Replacements in a minibinder against a transposase zinc-finger protein

The target was the transposase IS204/IS1001/IS1096/IS1165 zinc-finger domain-containing protein of an uncultured Desulfobacterium sp., possibly a single domain of it.

Target sequence: MEETAFFTRVLGITRPWFITKAELKQTEKRVDIYIDHSSGFAFPCPKCQRLCSVYDHMKEREFRHLNVCQMATFIHVRLPRIECPEHGVLQIVSGLGEENSGMTYEFESFVLDLEQECSIESVCRLLDMNWHP

Starting binder sequence: NSEEKLKEAMRKTYKLAGEFLDDPEMPLEEAKRRMREIVEWMIKNGLPPNIISFLARLFMTFVRRVMEDREKAAQ

The predicted pose of the binder on its target:
């Protein structure tokens, strides 16, 4: 079967999102997952929730996600901007993580749970992260 | 070379995963047996133990999700 279909099952990726590429980087001990959305999918306006057509896409972003089988896992996406009749061209609310975050909600929640048990420095070492207070 | 061997191991793993998905009659123990054959191939071809473990665990995760989906469809 195709590698992308394989990882879709493993990661539980659902519509409107689908995996376009999955890269296992052995030397870096990481998995990079690239996602896109269904053609013609309409996203809600962040200001009024009206379903709007895609206008263009932002530059690619990377979100640190939960590890897949002890490999650091990163999700890459070009988030769409939509055109709202009332509010103009706006970036969607991704549902993946906070607007300016490099972490998915799932990974951020896991980091916060670990911080209850050990120092931030220990968390960063365990998760192979750079921490900048 | 080691990169070529890793690509071949991945191809073998994805091929078996597709065979399991396409054959609902394949028992779990047969899928495991075939994956052990791929593990033996990886050992003989010098792949690192952490990569062998990763691919084996990844395959078993895939199998479990397929079985879960089949169980839901049967309800």
């Amino acid at each position: 079967m195709e590698e992308t279909a394989f990882f879709t099952r493993v990661l539980g990726i659902t519509r409107p999102w689908f995996i376009t590429k999955a890269e296992l980087k052995q030397t870096e001990k990481r998995v990079d997952i690239y996602i896109d959305h269904s053609s013609g999918f309409a996203f809600p306006c962040p200001k009024c929730q009206r379903l709007c057509s895609v206008y263009d896409h932002m530059k690619e972003r990377e979100f640190r996600h939960l590890n897949v089988c002890q490999m650091a896992t990163f999700i890459h996406v070009r988030l769409p901007r939509i055109e709202c009749p009332e509010h103009g061209v706006l970036q969607i609310v991704s549902g993946l993580g906070e607007e300016n975050s490099g972490m998915t909600y799932e990974f951020e929640s896991f980091v916060l749970d670990l911080e209850q048990e050990c120092s931030i420095e220990s968390v960063c070492r365990l998760l192979d992260m750079n921490w900048h207070p | 070379n080691s990169e070529e061997k890793l690509k071949e191991a991945m191809r073998k793993t994805y091929k078996l995963a597709g065979e399991f998905l396409d054959d609902p009659e394949m028992p779990l123990e047969e899928a495991k047996r075939r994956m052990r054959e791929i593990v033996e191939w990886m050992i003989k071809n010098g792949l690192p133990p952490n990569i062998i473990s990763f691919l084996a665990r990844l395959f078993m995760t895939f199998v479990r999700r397929v079985m879960e989906d089949r169980e839901k469809a049967a309800q």

All structures, and all verdicts on whether binding rose, fell or held steady, came from computation rather than measurement.

1. The binder mutant Phe62Leu/Asp69Glu ranked worse than the starting design, which served as the reference. It traded an aromatic ring for a branched chain and lengthened an acid, both in helix 3. Neither design could be placed reliably on the target, so no contact explained the difference.

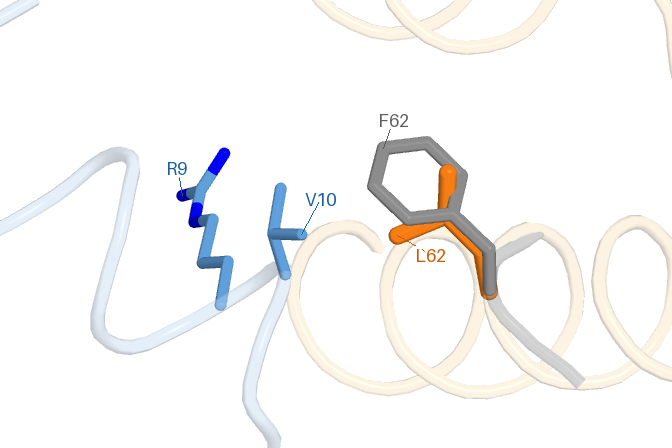
Phe62Leu near target Arg9 and Val10, with the earlier binder overlaid on the new pose; old side chains are gray, new ones orange and target residues blue. These views use one predicted model apiece and draw its polar contacts as dashes; a bond that most other predictions lack is treated as absent in the text.

2. Leu21Glu/Arg57Phe/Phe62Val was also inferior by the score. Helix 1 gained a charge and helix 3 lost one, but the binding mode remained too uncertain to interpret.

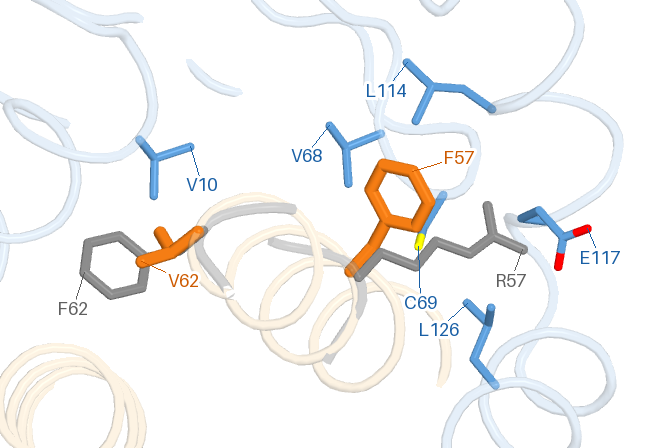
Phe62Val and Arg57Phe near target Val10, Val68, Leu114 and Leu126, with the earlier binder overlaid.

3. Tyr14His/Phe54Asp ranked below the reference. Aromatic residues in helices 1 and 3 became more polar, again without yielding a dependable model of the complex.

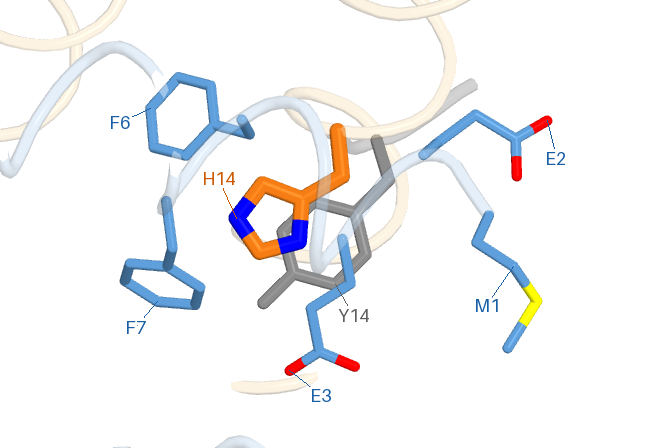
Tyr14His with target Met1, Glu3, Phe6 and Phe7.

4. Met10Gln/Ile43Gln/Thr61Ile was predicted to stabilize the complex greatly and became the reference. A credible pose emerged, in which Gln10 of helix 1 hydrogen-bonded to target Glu3 and Ile61 of helix 3 rested against target Val10. Gln43, in helix 2, found no consistent partner in this comparison. An amide suits a carboxylate, and isoleucine suits a nonpolar surface better than threonine does, but the three contributions could not be separated.

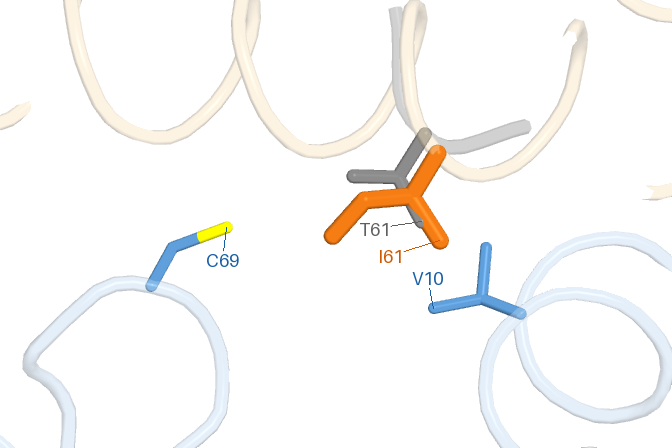
Thr61Ile with target Val10 and Cys69.

5. Leu21Val/Arg57Ile ranked better and was carried forward. In helix 3, Arg57 had lain against target Cys69, whereas Ile57 nestled among target Leu114, Cys118 and Val123, surroundings plausibly better suited to a hydrocarbon than to a charge. Position 21 remained peripheral. The binder also shifted, bringing its Gln10, Thr13 and Ala17 onto target Leu24, Phe6 and Met1, respectively.

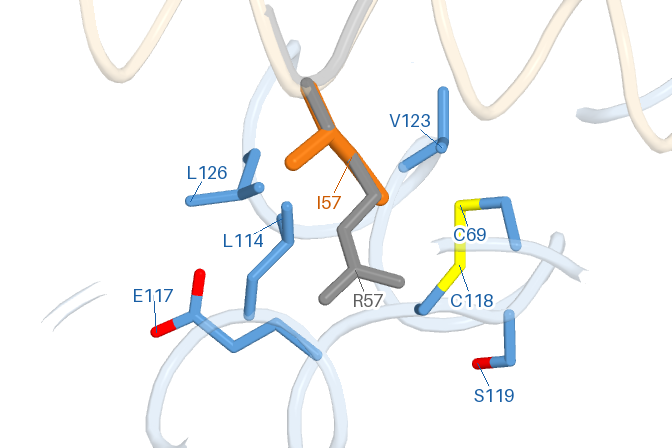
Arg57Ile with target Cys69, Leu114, Cys118 and Val123, with the earlier binder overlaid.

6. Gln43Gly/Asp69Tyr was predicted to destabilize the complex severely. In the current reference, Gln43 leaned on target Trp131 and hydrogen-bonded to the backbone of target His132, while Asp69 formed a salt bridge with target Arg9. Neither new residue kept a lasting contact, and binder Arg36 lost its hold on target Leu127. Glycine's poor helix propensity may have added to the cost.

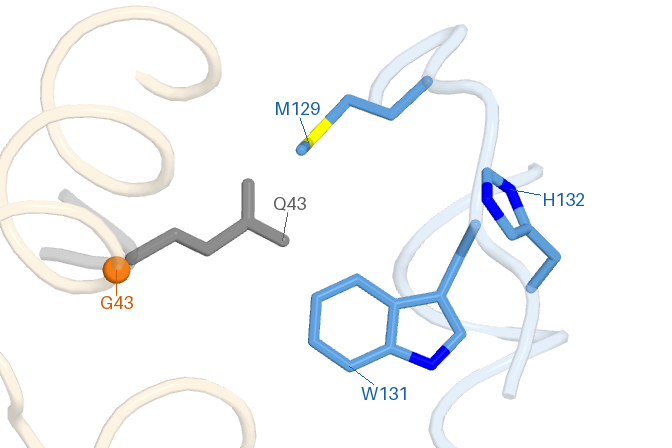
Gln43Gly with target Met129, Trp131 and His132.

7. Arg36Gly/Arg65Lys ranked much worse. Glycine in helix 2 gave up packing against target Leu127 and Met129, along with a hydrogen bond to the former's backbone. In helix 3, Lys65 still touched target Arg9 but lost the contact with target Phe110 and the bond to the backbone of target Val10. Lysine's retained charge, without the broad guanidinium group, did not reproduce these interactions.

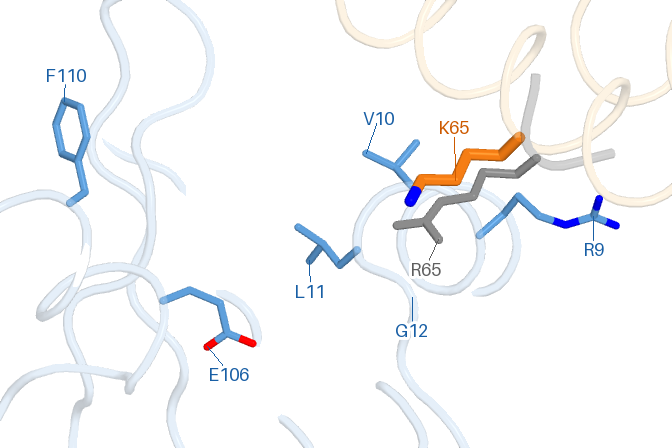
Arg65Lys with target Arg9, Val10 and Phe110.

8. Ser53Gly/Arg64Met was superior by the score and became the reference. Both replacements lay in helix 3. Arg64 had contacted target Phe110, whereas Met64 settled against target Phe107 and Trp131, aromatic partners well matched to a flexible thioether. Ser53 had pressed on target Cys69, which Gly53 only grazed, perhaps allowing the accompanying shift in pose. Binder Val39 and Gln43 now reached target Val123 and Ile120, and binder Lys32 bonded to the backbone of target Met129, although binder Arg36 lost its backbone bond. Neither replacement was tested alone.

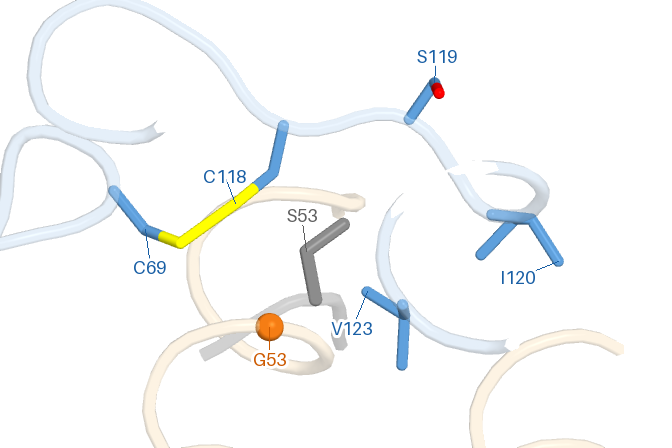
Ser53Gly with target Cys69, Cys118 and Val123.

9. Pro48Val/Met60Gln/Phe62Trp was far inferior by the score, and its placement became uncertain. The loop residue Pro48 had touched target Gln26. In helix 3, Met60 had covered target Leu126, Leu127 and Trp131, and Phe62 had met target Met1, Phe6, Arg9 and Val10. A polar amide in the first patch or a larger ring in the second could each have been disruptive.

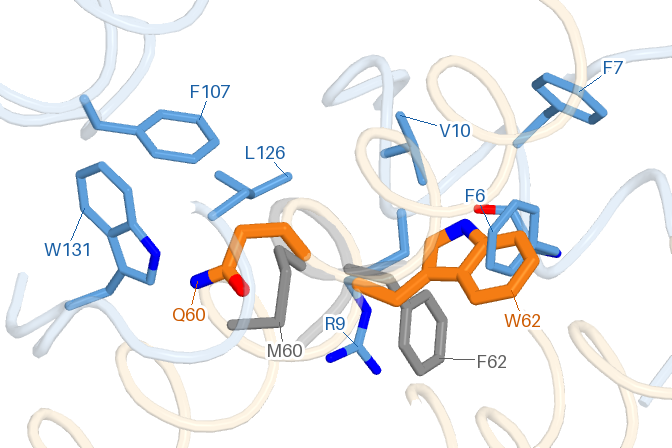
Phe62Trp and Met60Gln overlaid on the earlier pose, with target Phe6, Val10, Leu126 and Trp131.

10. Leu58Ala/Phe62Val was predicted to be strongly destabilizing. Leu58 had spanned target Phe6 and Phe7, while alanine touched target Phe6 and Val10. Val62 kept target Phe6 and Arg9 but no longer reached Met1 or Val10. The smaller side chains probably underfilled this nonpolar surface. The binder shifted, making some new contacts but losing those of its Lys32 with target Leu127 and Met129.

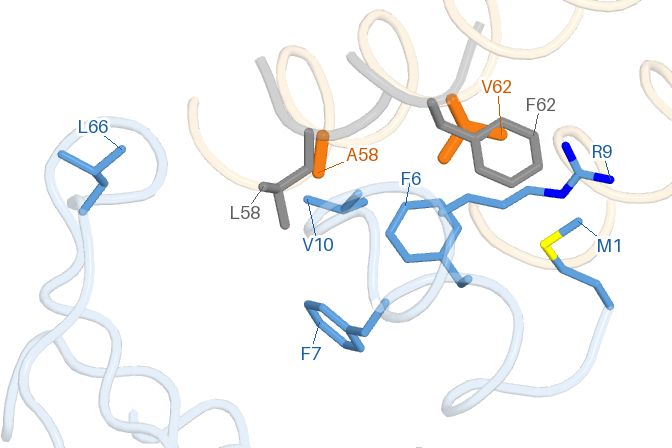
Phe62Val and Leu58Ala with target Met1, Phe6, Phe7 and Val10.

11. Arg36Met/Arg65Leu/Asp69Phe ranked far below the reference and gave no trustworthy pose. Arg36 had formed a salt bridge with target Asp128, and Asp69 another with target Arg9, while Arg65 had hydrogen-bonded to the backbone of target Arg9 and Val10. Nonpolar side chains could supply none of these bonds, a likely reason for the decline.

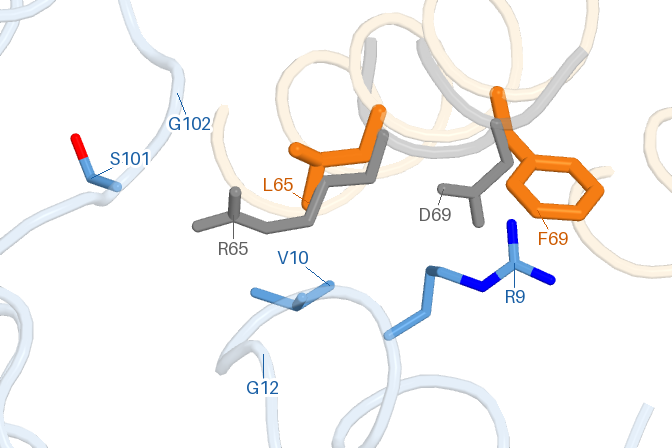
Arg65Leu and Asp69Phe overlaid on the earlier pose, with target Arg9, Val10 and Gly12.

12. Ile51Val/Glu71Ala left the ranking essentially unchanged, and the reference was retained. At the start of helix 3, the shorter Val51 kept target Gln26 but lost target Met71. Position 71 of the binder engaged the target in neither form. Both sites appeared tolerant of these replacements.

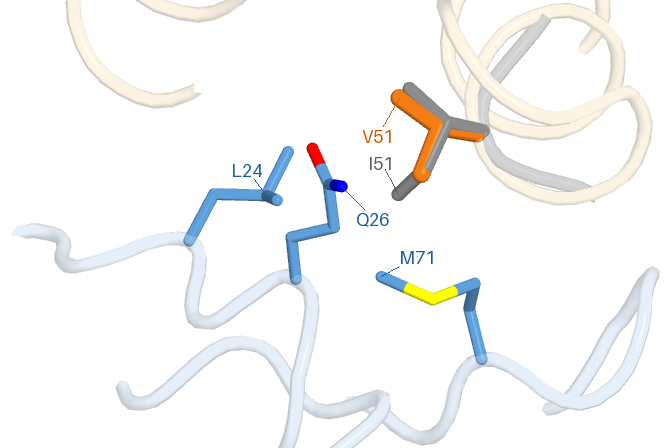
Ile51Val with target Leu24, Gln26 and Met71.

13. Pro49Lys/Ile52Val ranked much worse. Early in helix 3, Pro49 had only brushed target Cys118 and Ser119, and Ile52 had packed against target Ile120. Neither successor held a contact, and binder Val39 and Gln43 also left target Val123 and Ile120. The shorter side chain, or the loss of a proline suited to a helix's first turn, may have loosened this corner.

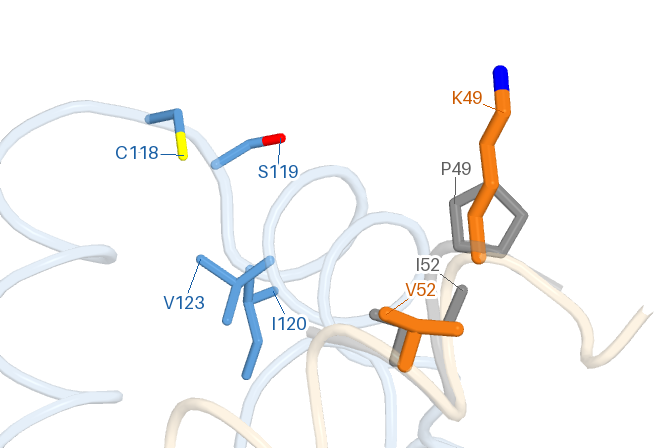
Ile52Val and Pro49Lys with target Cys118, Ser119, Ile120 and Val123.

14. Gly53Ala/Phe54Trp/Leu58Phe was predicted to destabilize the complex sharply, leaving no well-defined pose. Phe54 had sat among target Leu24, Val31, Val68 and Met71, and Leu58 against target Phe6 and Phe7. Every replacement added bulk to helix 3, so crowding was a reasonable inference, though its source remained unknown.

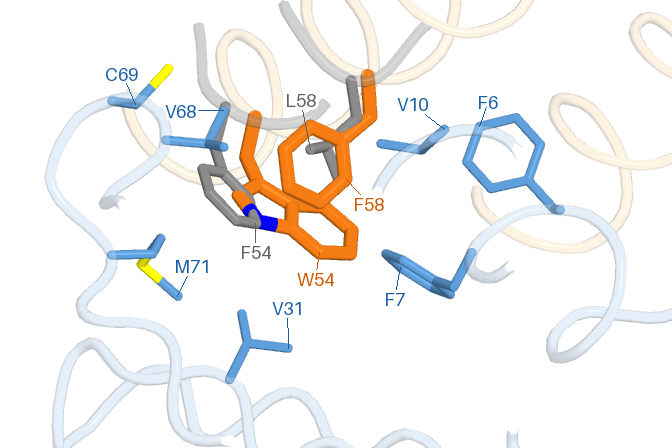
Phe54Trp and Leu58Phe with target Phe6, Phe7, Val31, Val68 and Met71.

15. Tyr14Phe/Gln43Lys/Leu58Gly was markedly inferior by the score and could not be positioned with confidence. It removed the hydroxyl of Tyr14, which had hydrogen-bonded to target Glu3, and put a charge where Gln43 had met target Ile120. It also deleted the leucine side chain facing target Phe6 and Phe7. Any of these could have contributed.

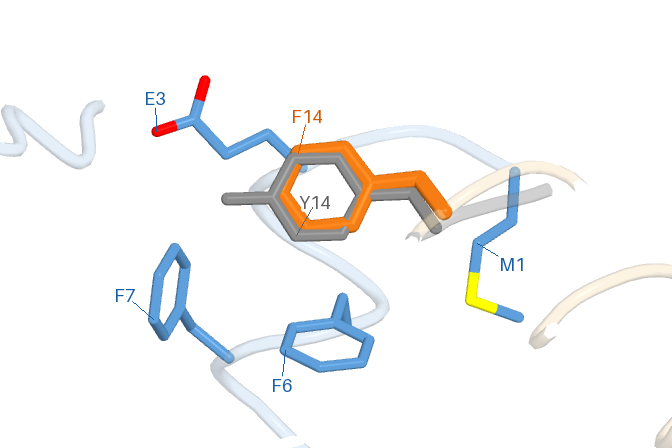
Tyr14Phe with target Met1, Glu3, Phe6 and Phe7.

16. Pro49Glu/Asn50Arg/Ile57Met ranked worse despite new contacts in helix 3. Glu49 hydrogen-bonded to target Trp131, and Arg50 reached target Lys29, whereas Asn50 had touched target Cys69. Met57 kept target Leu126 and exchanged Val68 for Cys118 and Val123. However, binder Val39 and Gln43 lost their packing, and binder Glu29 approached target Asp128. Like charges at that pair, and possibly at Arg50, may have offset the gains.

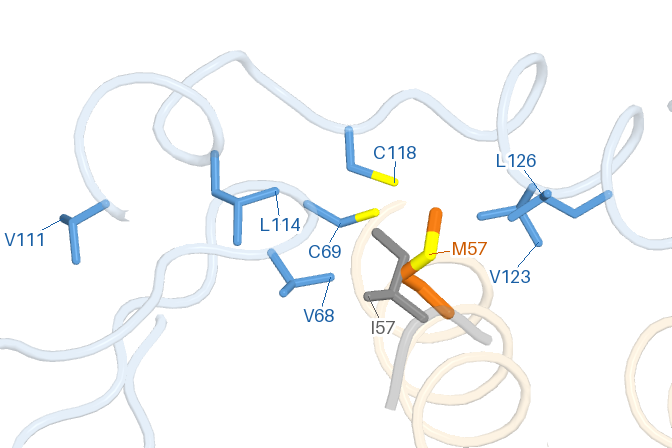
Ile57Met with target Val68, Cys118, Val123 and Leu126.

17. Tyr14Phe/Gln43Ile ranked far worse. Phe14 preserved the packing on target Glu3 and Phe6 and the backbone bond to target Met1, but both it and binder Gln10 lost their hydrogen bonds to target Glu3. Ile43 lay on target Trp131 instead of Ile120, and binder Lys32 and Val39 lost contacts as well. The missing hydroxyl was a plausible cause, but was not isolated.

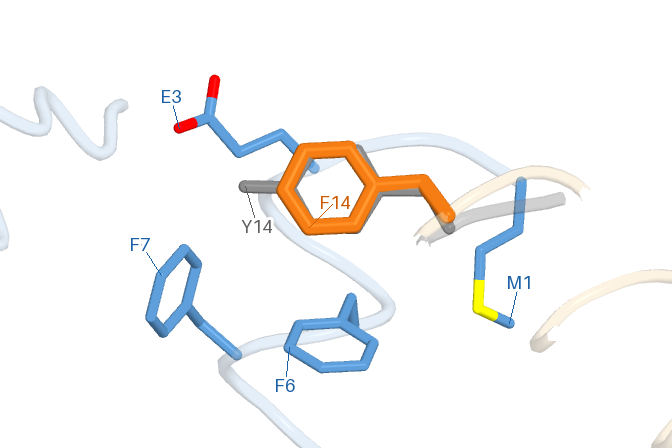
Tyr14Phe with target Met1, Glu3, Phe6 and Phe7.

The best design overall was mutant 8, which carried Met10Gln/Leu21Val/Ile43Gln/Ser53Gly/Arg57Ile/Thr61Ile/Arg64Met. It ranked far better than the start and had a confidently predicted interface.

Final binder sequence: NSEEKLKEAQRKTYKLAGEFVDDPEMPLEEAKRRMREIVEWMQKNGLPPNIIGFLAILFMIFVMRVMEDREKAAQ

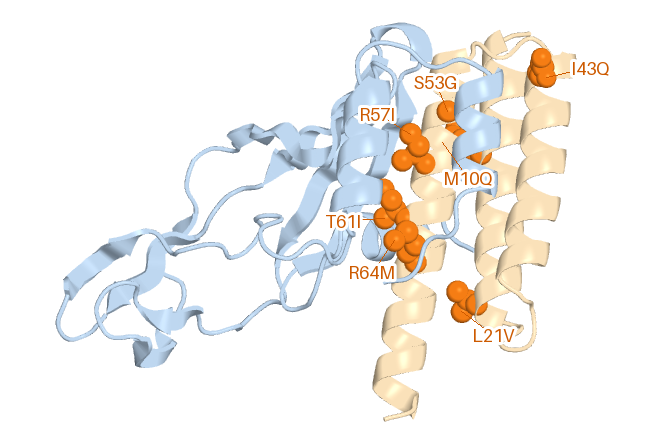
The final complex, with the target pale blue, the binder pale orange and side chains differing from the start as orange spheres.

The predictions favored a closely fitted, nonpolar face on binder helix 3, although replacements were always tested in groups. Phe54 occupied the target patch around Val31 and Val68, and Leu58, Ile61 and Phe62 covered the region of target Phe6, Phe7 and Val10. Ile57, Met60 and Met64 lined target Leu126, Trp131 and Phe107. Ile52 supplied the reach to target Ile120, beside a compact Gly53.

Around this core, the models favored specific polar partners: Gln10 and Tyr14 for target Glu3, Arg36 for target Asp128, Asp69 for target Arg9, and Lys32 and Arg65 for the target's backbone. Glutamine was preferred at binder position 43, while positions 51 and 71 seemed more permissive. The predictions argued against enlarging or shrinking the core residues at 54, 58 and 62, stripping the surrounding hydrogen-bonding groups, and bringing like charges together.